User: The target is a C40 family peptidase from Leptotrichia, and the binder is a nanobody. What site does it sit on?

Target sequence: MTSSGAASTAVRDQIISFAQTKLGSPYVWGATGPNTFDCSGFVGYVFKKAANVSLPRVSSSQATFKPRISSMNMTKGDLVFFETTGKGRISHVGIYMGNRQFIHASSGSRRVTVSSLDSNFYNKTFRWAINPFSS

Starting nanobody: QVQLVESGGGLVQAGGSLRLSCAASGFTGSINAWAWYRQAPGKEREWVAAIVPSTGLTRYADSVKGRFTISRDNAKNTVYLQMNSLKPEDTAVYYCNVLILGRNGNYETYWGQGTQVTVSA

A model of the two together, with the target as the first chain:
Amino acid sequence: MTSSGAASTAVRDQIISFAQTKLGSPYVWGATGPNTFDCSGFVGYVFKKAANVSLPRVSSSQATFKPRISSMNMTKGDLVFFETTGKGRISHVGIYMGNRQFIHASSGSRRVTVSSLDSNFYNKTFRWAINPFSS
Amino acid sequence: QVQLVESGGGLVQAGGSLRLSCAASGFTGSINAWAWYRQAPGKEREWVAAIVPSTGLTRYADSVKGRFTISRDNAKNTVYLQMNSLKPEDTAVYYCNVLILGRNGNYETYWGQGTQVTVSA
């Protein structure tokens, strides 16, 4: 059940379950679904379809449209952001699944997949999270 | 009233096998995704496997890849998890999860009550 001002556990579960219907979908730069995605296009598609929430199109805008939260305060359904190019700005986004796992469209894996925040690459490149439902 | 019923858990020695089932009933619309999750004592619930019932496409967590197989029977609205080569670290309560697209066009998710799997050394 949704409470005022915040998404319920059920809506967050819906987002994660819907994201899983796209596992294995190819990564394609600029794609926003329904069958191919880039990182921010995947997240945008999932939130729109599963929760009727519109997100900014690019990951750098997704990373700033709500207040930042640290990895210590993440809950499932939050967005996780990474700087993966070395250029000092957010370049990658995924959906937190809990237990240090996130689902994302990965250019490295060339598909929608589940990865760990504890891997060397994503641990090093992680920057912050966003609760997309915060006020 | 949507109901999910898990079965098939139990006690097994390391190296053994178990098959979990989860049957959905009491819904309208279509099942769009199944997943299995597990929760060990003192740990957060973790995703284990997922299947897209319309295509049969499957994905697995790295910790179970090659040992576990998720499958479904669409006619019975049932998902399965075949667990082979079980290890003590697979000990957990296993939960099924379903995403349903209702006839009204809304998505909803549901969880089973869980079934205990215990793997002894």

Reply: The site runs along a target helix carrying Asp13, Gln14, Ser17, Phe18, Gln20 and Thr21, continues into the loop at Leu23 to Ser25, and takes in nearby strands around Met97 and Val114. The nanobody's CDR3 lies against the helix, CDR2 sits near the helix's end, and framework residues cover the strands. Numbering is sequential along each chain, with no antibody scheme applied.

All structures and effects here come from comparing computed models, not from measurements.

User: What does T55K do in CDR2?

Reply: It is expected to enhance affinity greatly. The binder's Thr55 has no stable contact, whereas Lys55 hydrogen-bonds to the target's Ser25 and to the backbone of Thr21 and Leu23. Backbone carbonyls are often exposed where a helix ends, and lysine's long, positively charged side chain probably reaches acceptors that threonine cannot. The binder's Glu44 also gains contacts with the target's Tyr96 and Gly98. This variant becomes the best design so far.

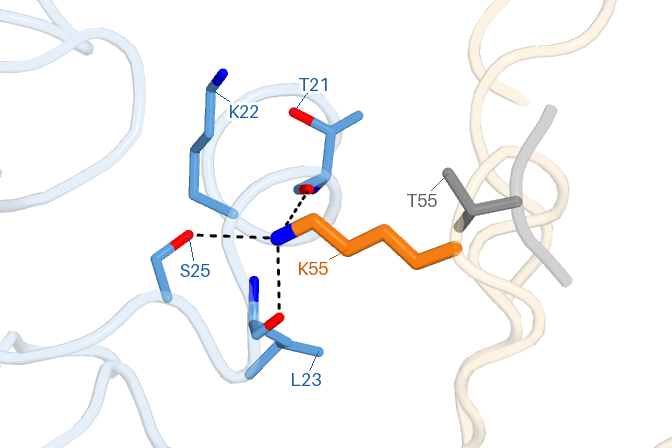
T55K, with the old side chain in gray, the new one in orange, and target residues Thr21, Lys22, Leu23 and Ser25 in blue. Throughout, dashed lines are the polar contacts of just the one model drawn; the text goes by what most predictions agree on, which may be fewer bonds.

User: What about K55G+E108R?

Reply: The pair is expected to reduce affinity, so neither change is kept. Gly55 gives up all of the lysine's hydrogen bonds. In CDR3, position 108 only grazes the target's Gln14, as either glutamate or arginine. The lost bonds are the likelier cause, though this variant alone cannot separate the two changes.

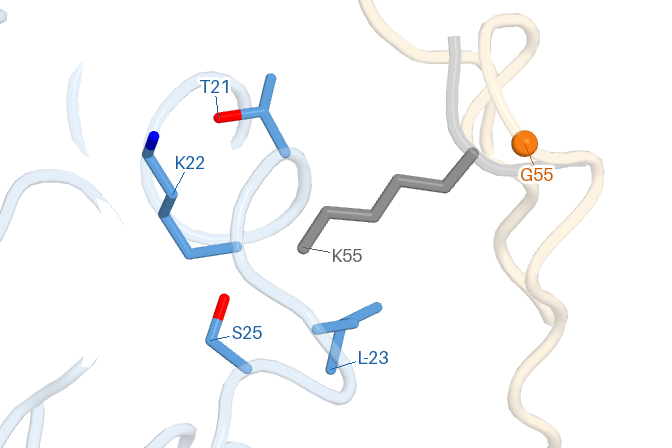
K55G beside the target's Thr21, Lys22, Leu23 and Ser25.

User: How does Y107F fare in CDR3?

Reply: A large reduction in affinity is expected. The binder's Tyr107 rests against the target's Gln14 and Phe18, and its backbone hydrogen-bonds to Gln14. Phe107 keeps only the Phe18 contact. Since the lost bond comes from the backbone, removing the hydroxyl seems to act indirectly, perhaps by altering how the loop sits.

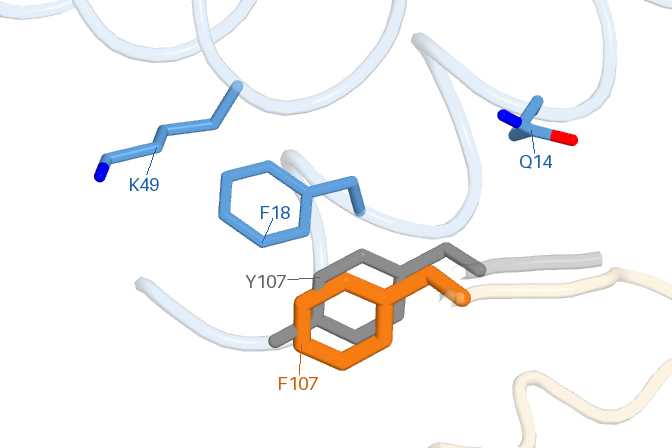
Y107F with the target's Gln14, Phe18 and Lys49.

User: And L99D, in the same loop?

Reply: This change is expected to reduce affinity sharply. The binder's Leu99 lies against the target's Ser17 and Phe18, and with aspartate the nanobody has no reliable placement. Burying a carboxylate against an aromatic ring is probably costly where leucine offers a matching nonpolar surface.

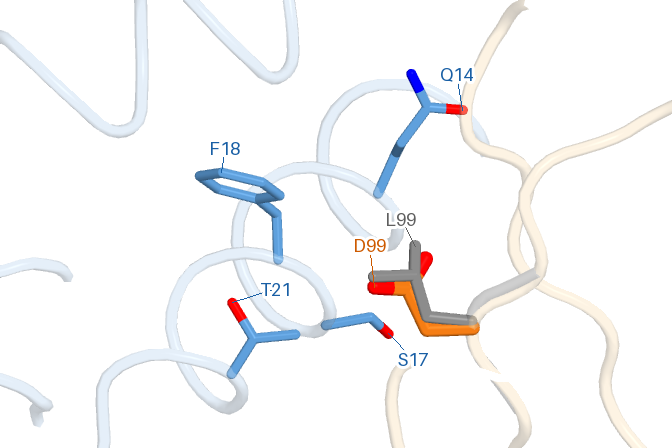
L99D laid onto the earlier design's pose, near the target's Gln14, Ser17, Phe18 and Thr21.

User: What happens with K55G alone?

Reply: Affinity is expected to be greatly reduced. The bonds to the target's Thr21, Leu23 and Ser25 disappear, along with the binder's Glu44 contacts with Tyr96 and Gly98. A new hydrogen bond from the binder's Glu46 to the target's Asn99 does not compensate. The penalty is milder when E108R accompanies this change, hinting that Arg108 helps.

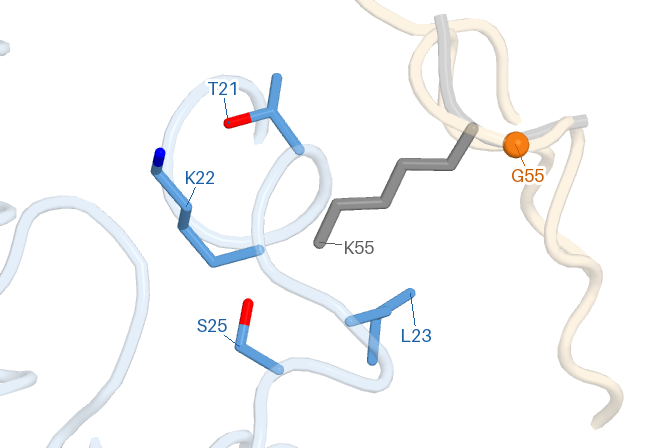
K55G near target residues Thr21, Lys22, Leu23 and Ser25.

User: What comes of R59Q+N97T?

Reply: Together they are expected to reduce affinity. In the best design so far, Arg59 in CDR2 leans on the target's Leu23, and Asn97 in CDR3 hydrogen-bonds to Ser17. The variant docks differently, with Gln59 against the target's Phe18 and Thr21, and Thr97 just brushing Leu23. Either change could be responsible.

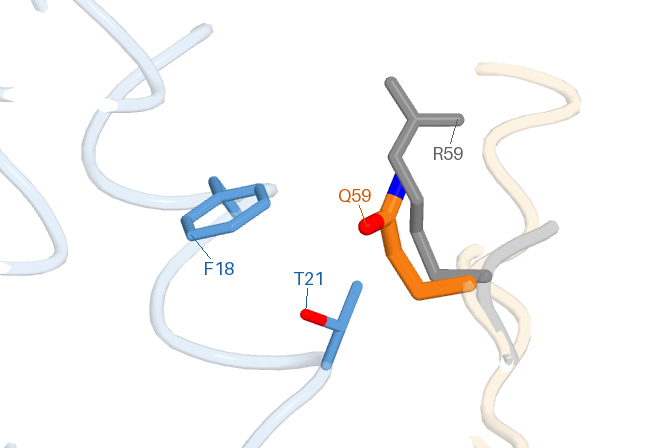
R59Q with the target's Phe18 and Thr21, the old binder laid onto the new pose.

User: What is the effect of V52I in CDR2?

Reply: It is expected to enhance affinity. The binder's Val52 touches the target's Thr21, while Ile52 reaches Gln20 as well. Isoleucine keeps valine's branched shape and adds one carbon, which may let it cover more of the helix. Ile52 joins Lys55 in the best design so far.

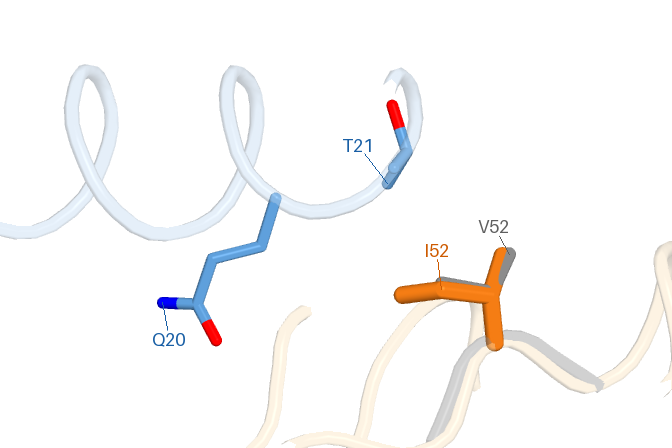
V52I beside the target's Gln20 and Thr21.

User: And A35V in CDR1?

Reply: Here the expectation is much reduced affinity. The binder's Ala35 makes only glancing contact with the target's Gln20, and the valine variant yields no dependable binding arrangement. That faint contact does not explain so large an effect, although there may simply be no room for two more methyl groups.

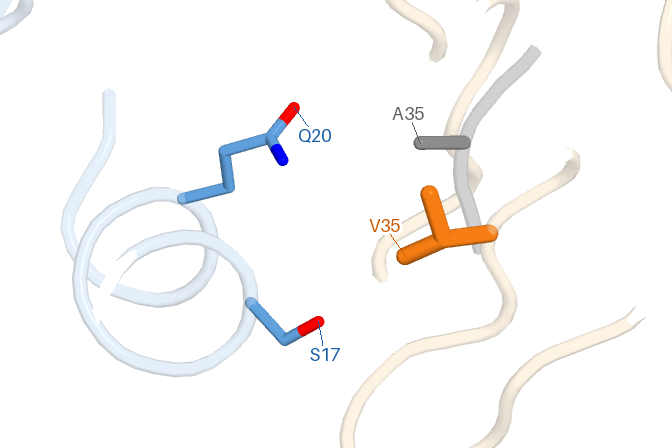
A35V near the target's Ser17 and Gln20.

User: How does K55Y compare?

Reply: Tyrosine is expected to reduce affinity severely. Lys55 bonds to the target's Thr21, Leu23 and Ser25, but with Tyr55 the complex cannot be modelled with confidence. A rigid ring with one neutral hydroxyl is probably a poor substitute for a flexible chain whose tip donates several hydrogen bonds.

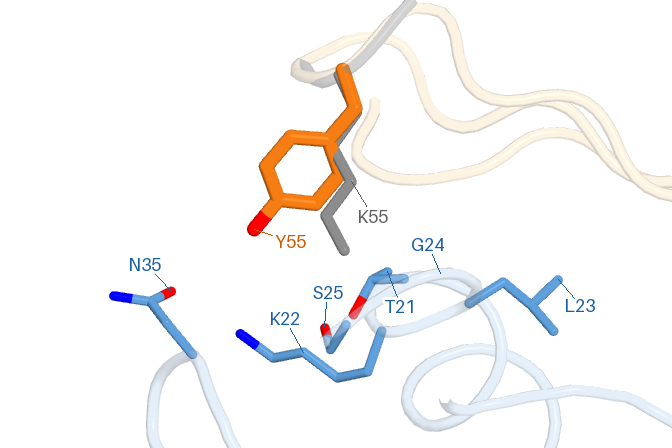
K55Y with the target's Thr21 through Ser25 and Asn35.

User: What does G56R+E108R do?

Reply: This pair is expected to enhance affinity, and both changes are carried forward. Position 56 in CDR2 has no persistent contact before or after, and position 108 still only skims the target's Gln14. The binder's Lys55 does gain a hydrogen bond to the backbone of the target's Lys22. The arginines' own contacts do not explain the gain, and neither can take sole credit.

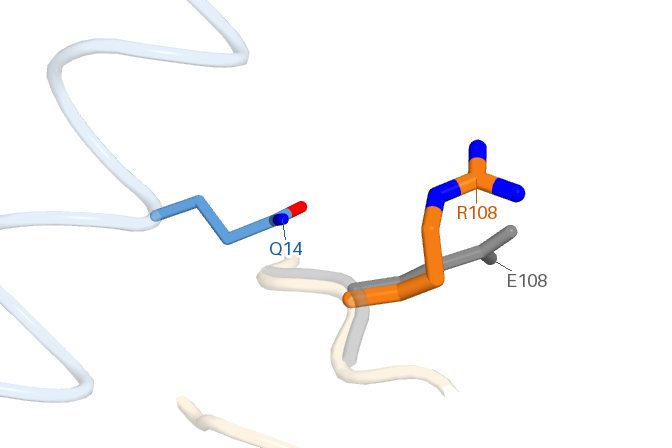
E108R beside the target's Gln14.

User: What about R108N+T109D in CDR3?

Reply: These changes are expected to reduce affinity by a wide margin. In the best design so far, Thr109 sits against the target's Asp13 and Gln14 and hydrogen-bonds to Ser17. The variant adopts another orientation, in which Asp109 forms a salt bridge with the target's Arg111 and Asn108 has no lasting contact. Repulsion between Asp109 and the target's Asp13 may disfavor the original fit, but losing Arg108 could contribute.

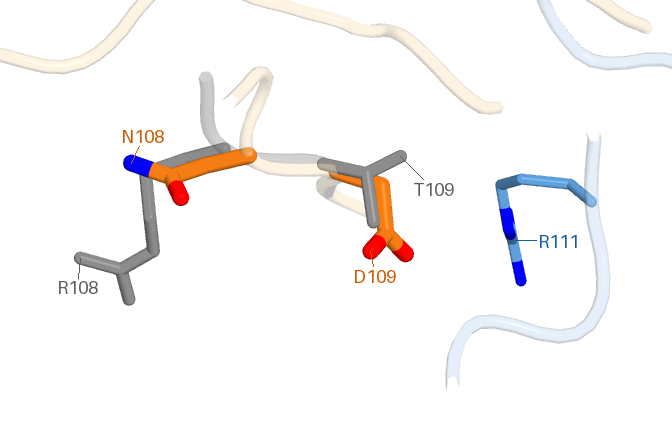
R108N+T109D with the target's Arg111, the old binder laid onto the new pose.

User: How does R59D turn out?

Reply: Reduced affinity is expected. The binder's Arg59 contacts the target's Leu23 but lies near the like-charged Arg111, so an acid might seem a better match. Instead the nanobody docks differently, with Asp59 forming salt bridges to the target's Lys22 and Lys49, hydrogen-bonding to Tyr45 and touching Phe18. Arginine's long side chain may help hold the original arrangement despite the nearby charge.

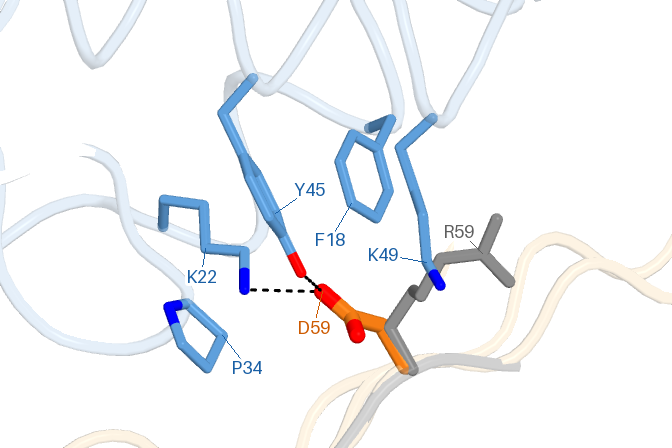
R59D with the target's Phe18, Lys22, Tyr45 and Lys49, the old binder laid onto the new pose.

User: And T109F?

Reply: It is expected to reduce affinity substantially. The binder reorients, and Phe109 lies against the target's Gln14 and Ala50, without threonine's contacts to Asp13 and Ser17. Taken with the aspartate variant, this suggests that the position suits a small, neutral side chain that can hydrogen-bond.

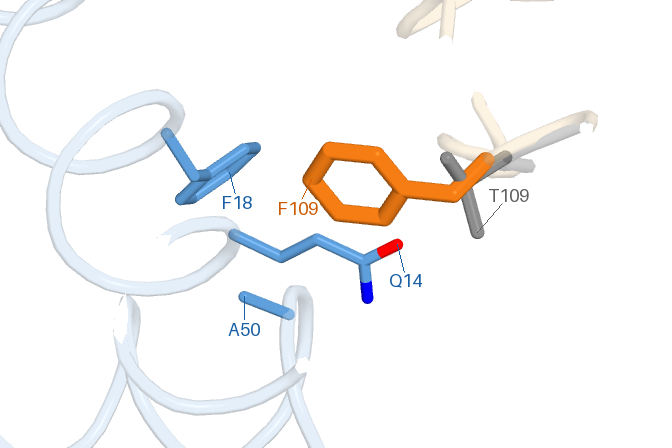
T109F with the target's Gln14, Phe18 and Ala50, the old binder laid onto the new pose.

User: What follows from K55Y+L99I?

Reply: A steep reduction in affinity is expected. The nanobody shifts: Tyr55 rests on the target's Phe18 and Thr21 without lysine's hydrogen bonds, and position 99 moves from Ser17 and Phe18 to Gln20. The binder's Ile52, Tyr107 and Trp111 each lose a contact too. Because K55Y is already damaging alone, this says little about isoleucine at 99.

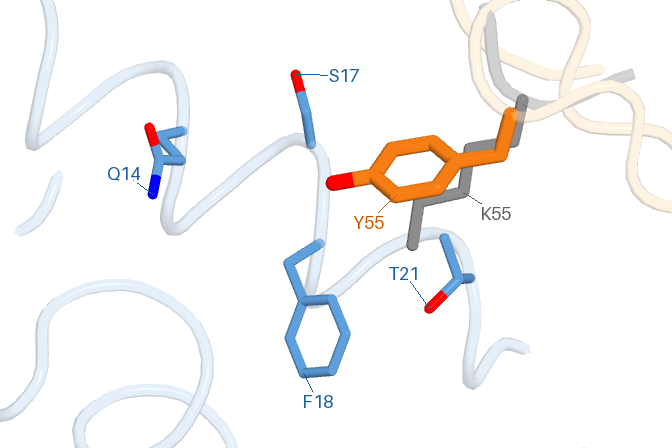
K55Y with the target's Gln14, Ser17, Phe18 and Thr21, the old binder laid onto the new pose.

User: What does K55V give?

Reply: Valine is expected to reduce affinity greatly. Short and nonpolar, it cannot replace lysine's bonds to the target's Thr21, Lys22, Leu23 and Ser25, and it finds no stable contact of its own. The binder's Trp47 also loses a hydrogen bond to the target's Gln20, and Tyr107 no longer lies against Gln14.

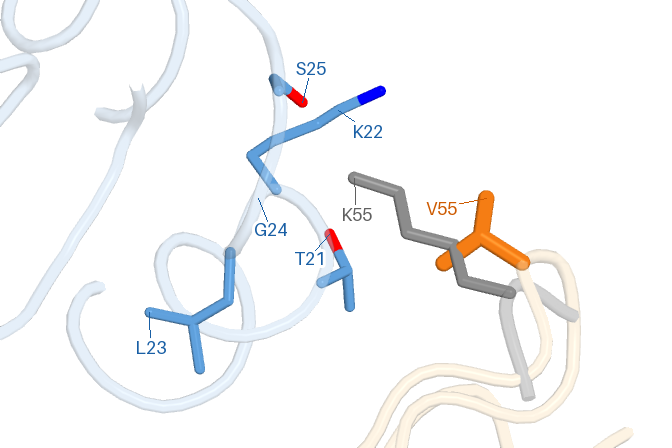
K55V beside the target's Thr21 through Ser25.

User: How about N32E+I52V?

Reply: Affinity is expected to stay about the same, and the best design so far stands. Position 32 in CDR1 hardly reaches the target's Thr21 either way. Val52 keeps its contact with the target's Thr21 but loses Gln20, and the binder's Tyr107 loses its packing against Gln14. Glu32 may offset the loss of isoleucine, or isoleucine may matter less in this background.

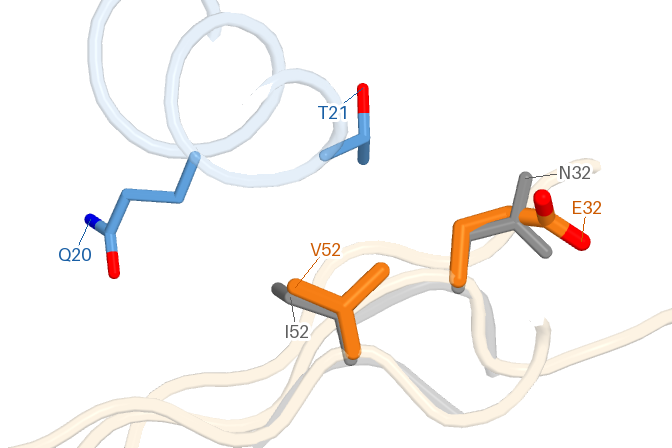
N32E+I52V near the target's Gln20 and Thr21.

User: And Y107D?

Reply: This variant is expected to have strongly reduced affinity. Tyr107 covers the target's Gln14 and Phe18, whereas with Asp107 no trustworthy docking emerges. A short, charged side chain probably cannot stand in for the ring. Since phenylalanine also fares badly, both ring and hydroxyl appear to matter.

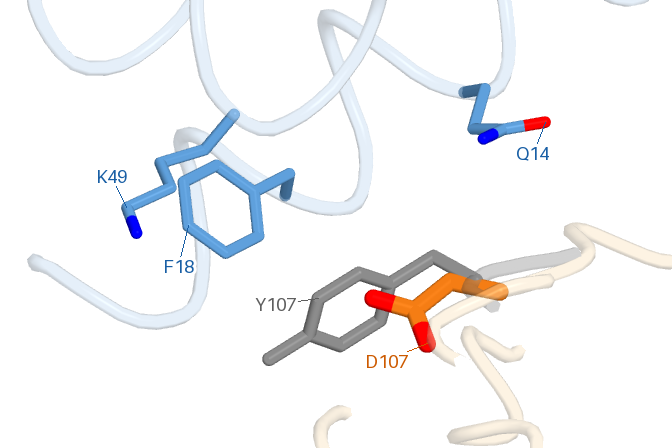
Y107D with the target's Gln14, Phe18 and Lys49.

User: Which design is best overall?

Reply: The one carrying V52I+T55K+G56R+E108R. Its interface is predicted with confidence, and together these changes are expected to enhance affinity greatly over the start.

Final nanobody: QVQLVESGGGLVQAGGSLRLSCAASGFTGSINAWAWYRQAPGKEREWVAAIIPSKRLTRYADSVKGRFTISRDNAKNTVYLQMNSLKPEDTAVYYCNVLILGRNGNYRTYWGQGTQVTVSA

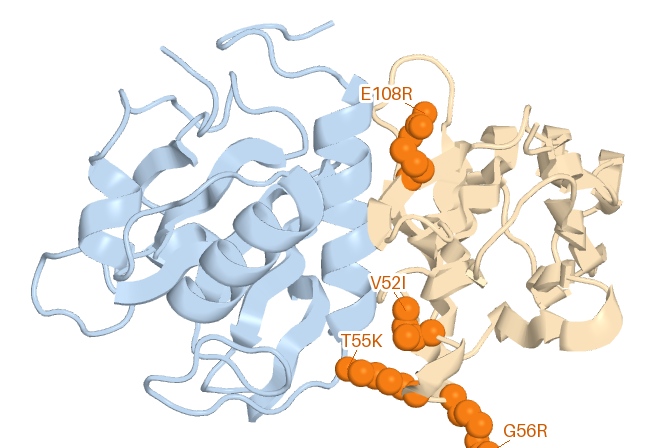
The final complex, with the target pale blue, the binder pale orange, and side chains that differ from the start as orange spheres.

User: What does this target want from a binder?

Reply: The predictions favor lysine at binder position 55, donating hydrogen bonds where the target's helix ends, over threonine, glycine, valine or tyrosine. Along the helix, they favor nonpolar Leu99 and aromatic Tyr107 against the target's Phe18, and small, polar Thr109 by Asp13 and Ser17. Ile52 is favored less consistently, and Arg56 with Arg108 is favored as a pair despite little direct contact.

The binder's framework also carries part of the modelled interface, although no variant tests it. Trp47 covers the target's Met97 and Val114, while Tyr37, Glu44 and Trp111 hydrogen-bond to the target's Gln20, Tyr96 and Asp13, respectively.

The predictions disfavor aspartate at binder positions 59, 99, 107 and probably 109, extra bulk at 35 or 109, and replacing Arg59 and Asn97 together. They also favor preserving the existing fit along the helix over gaining salt bridges in a different orientation.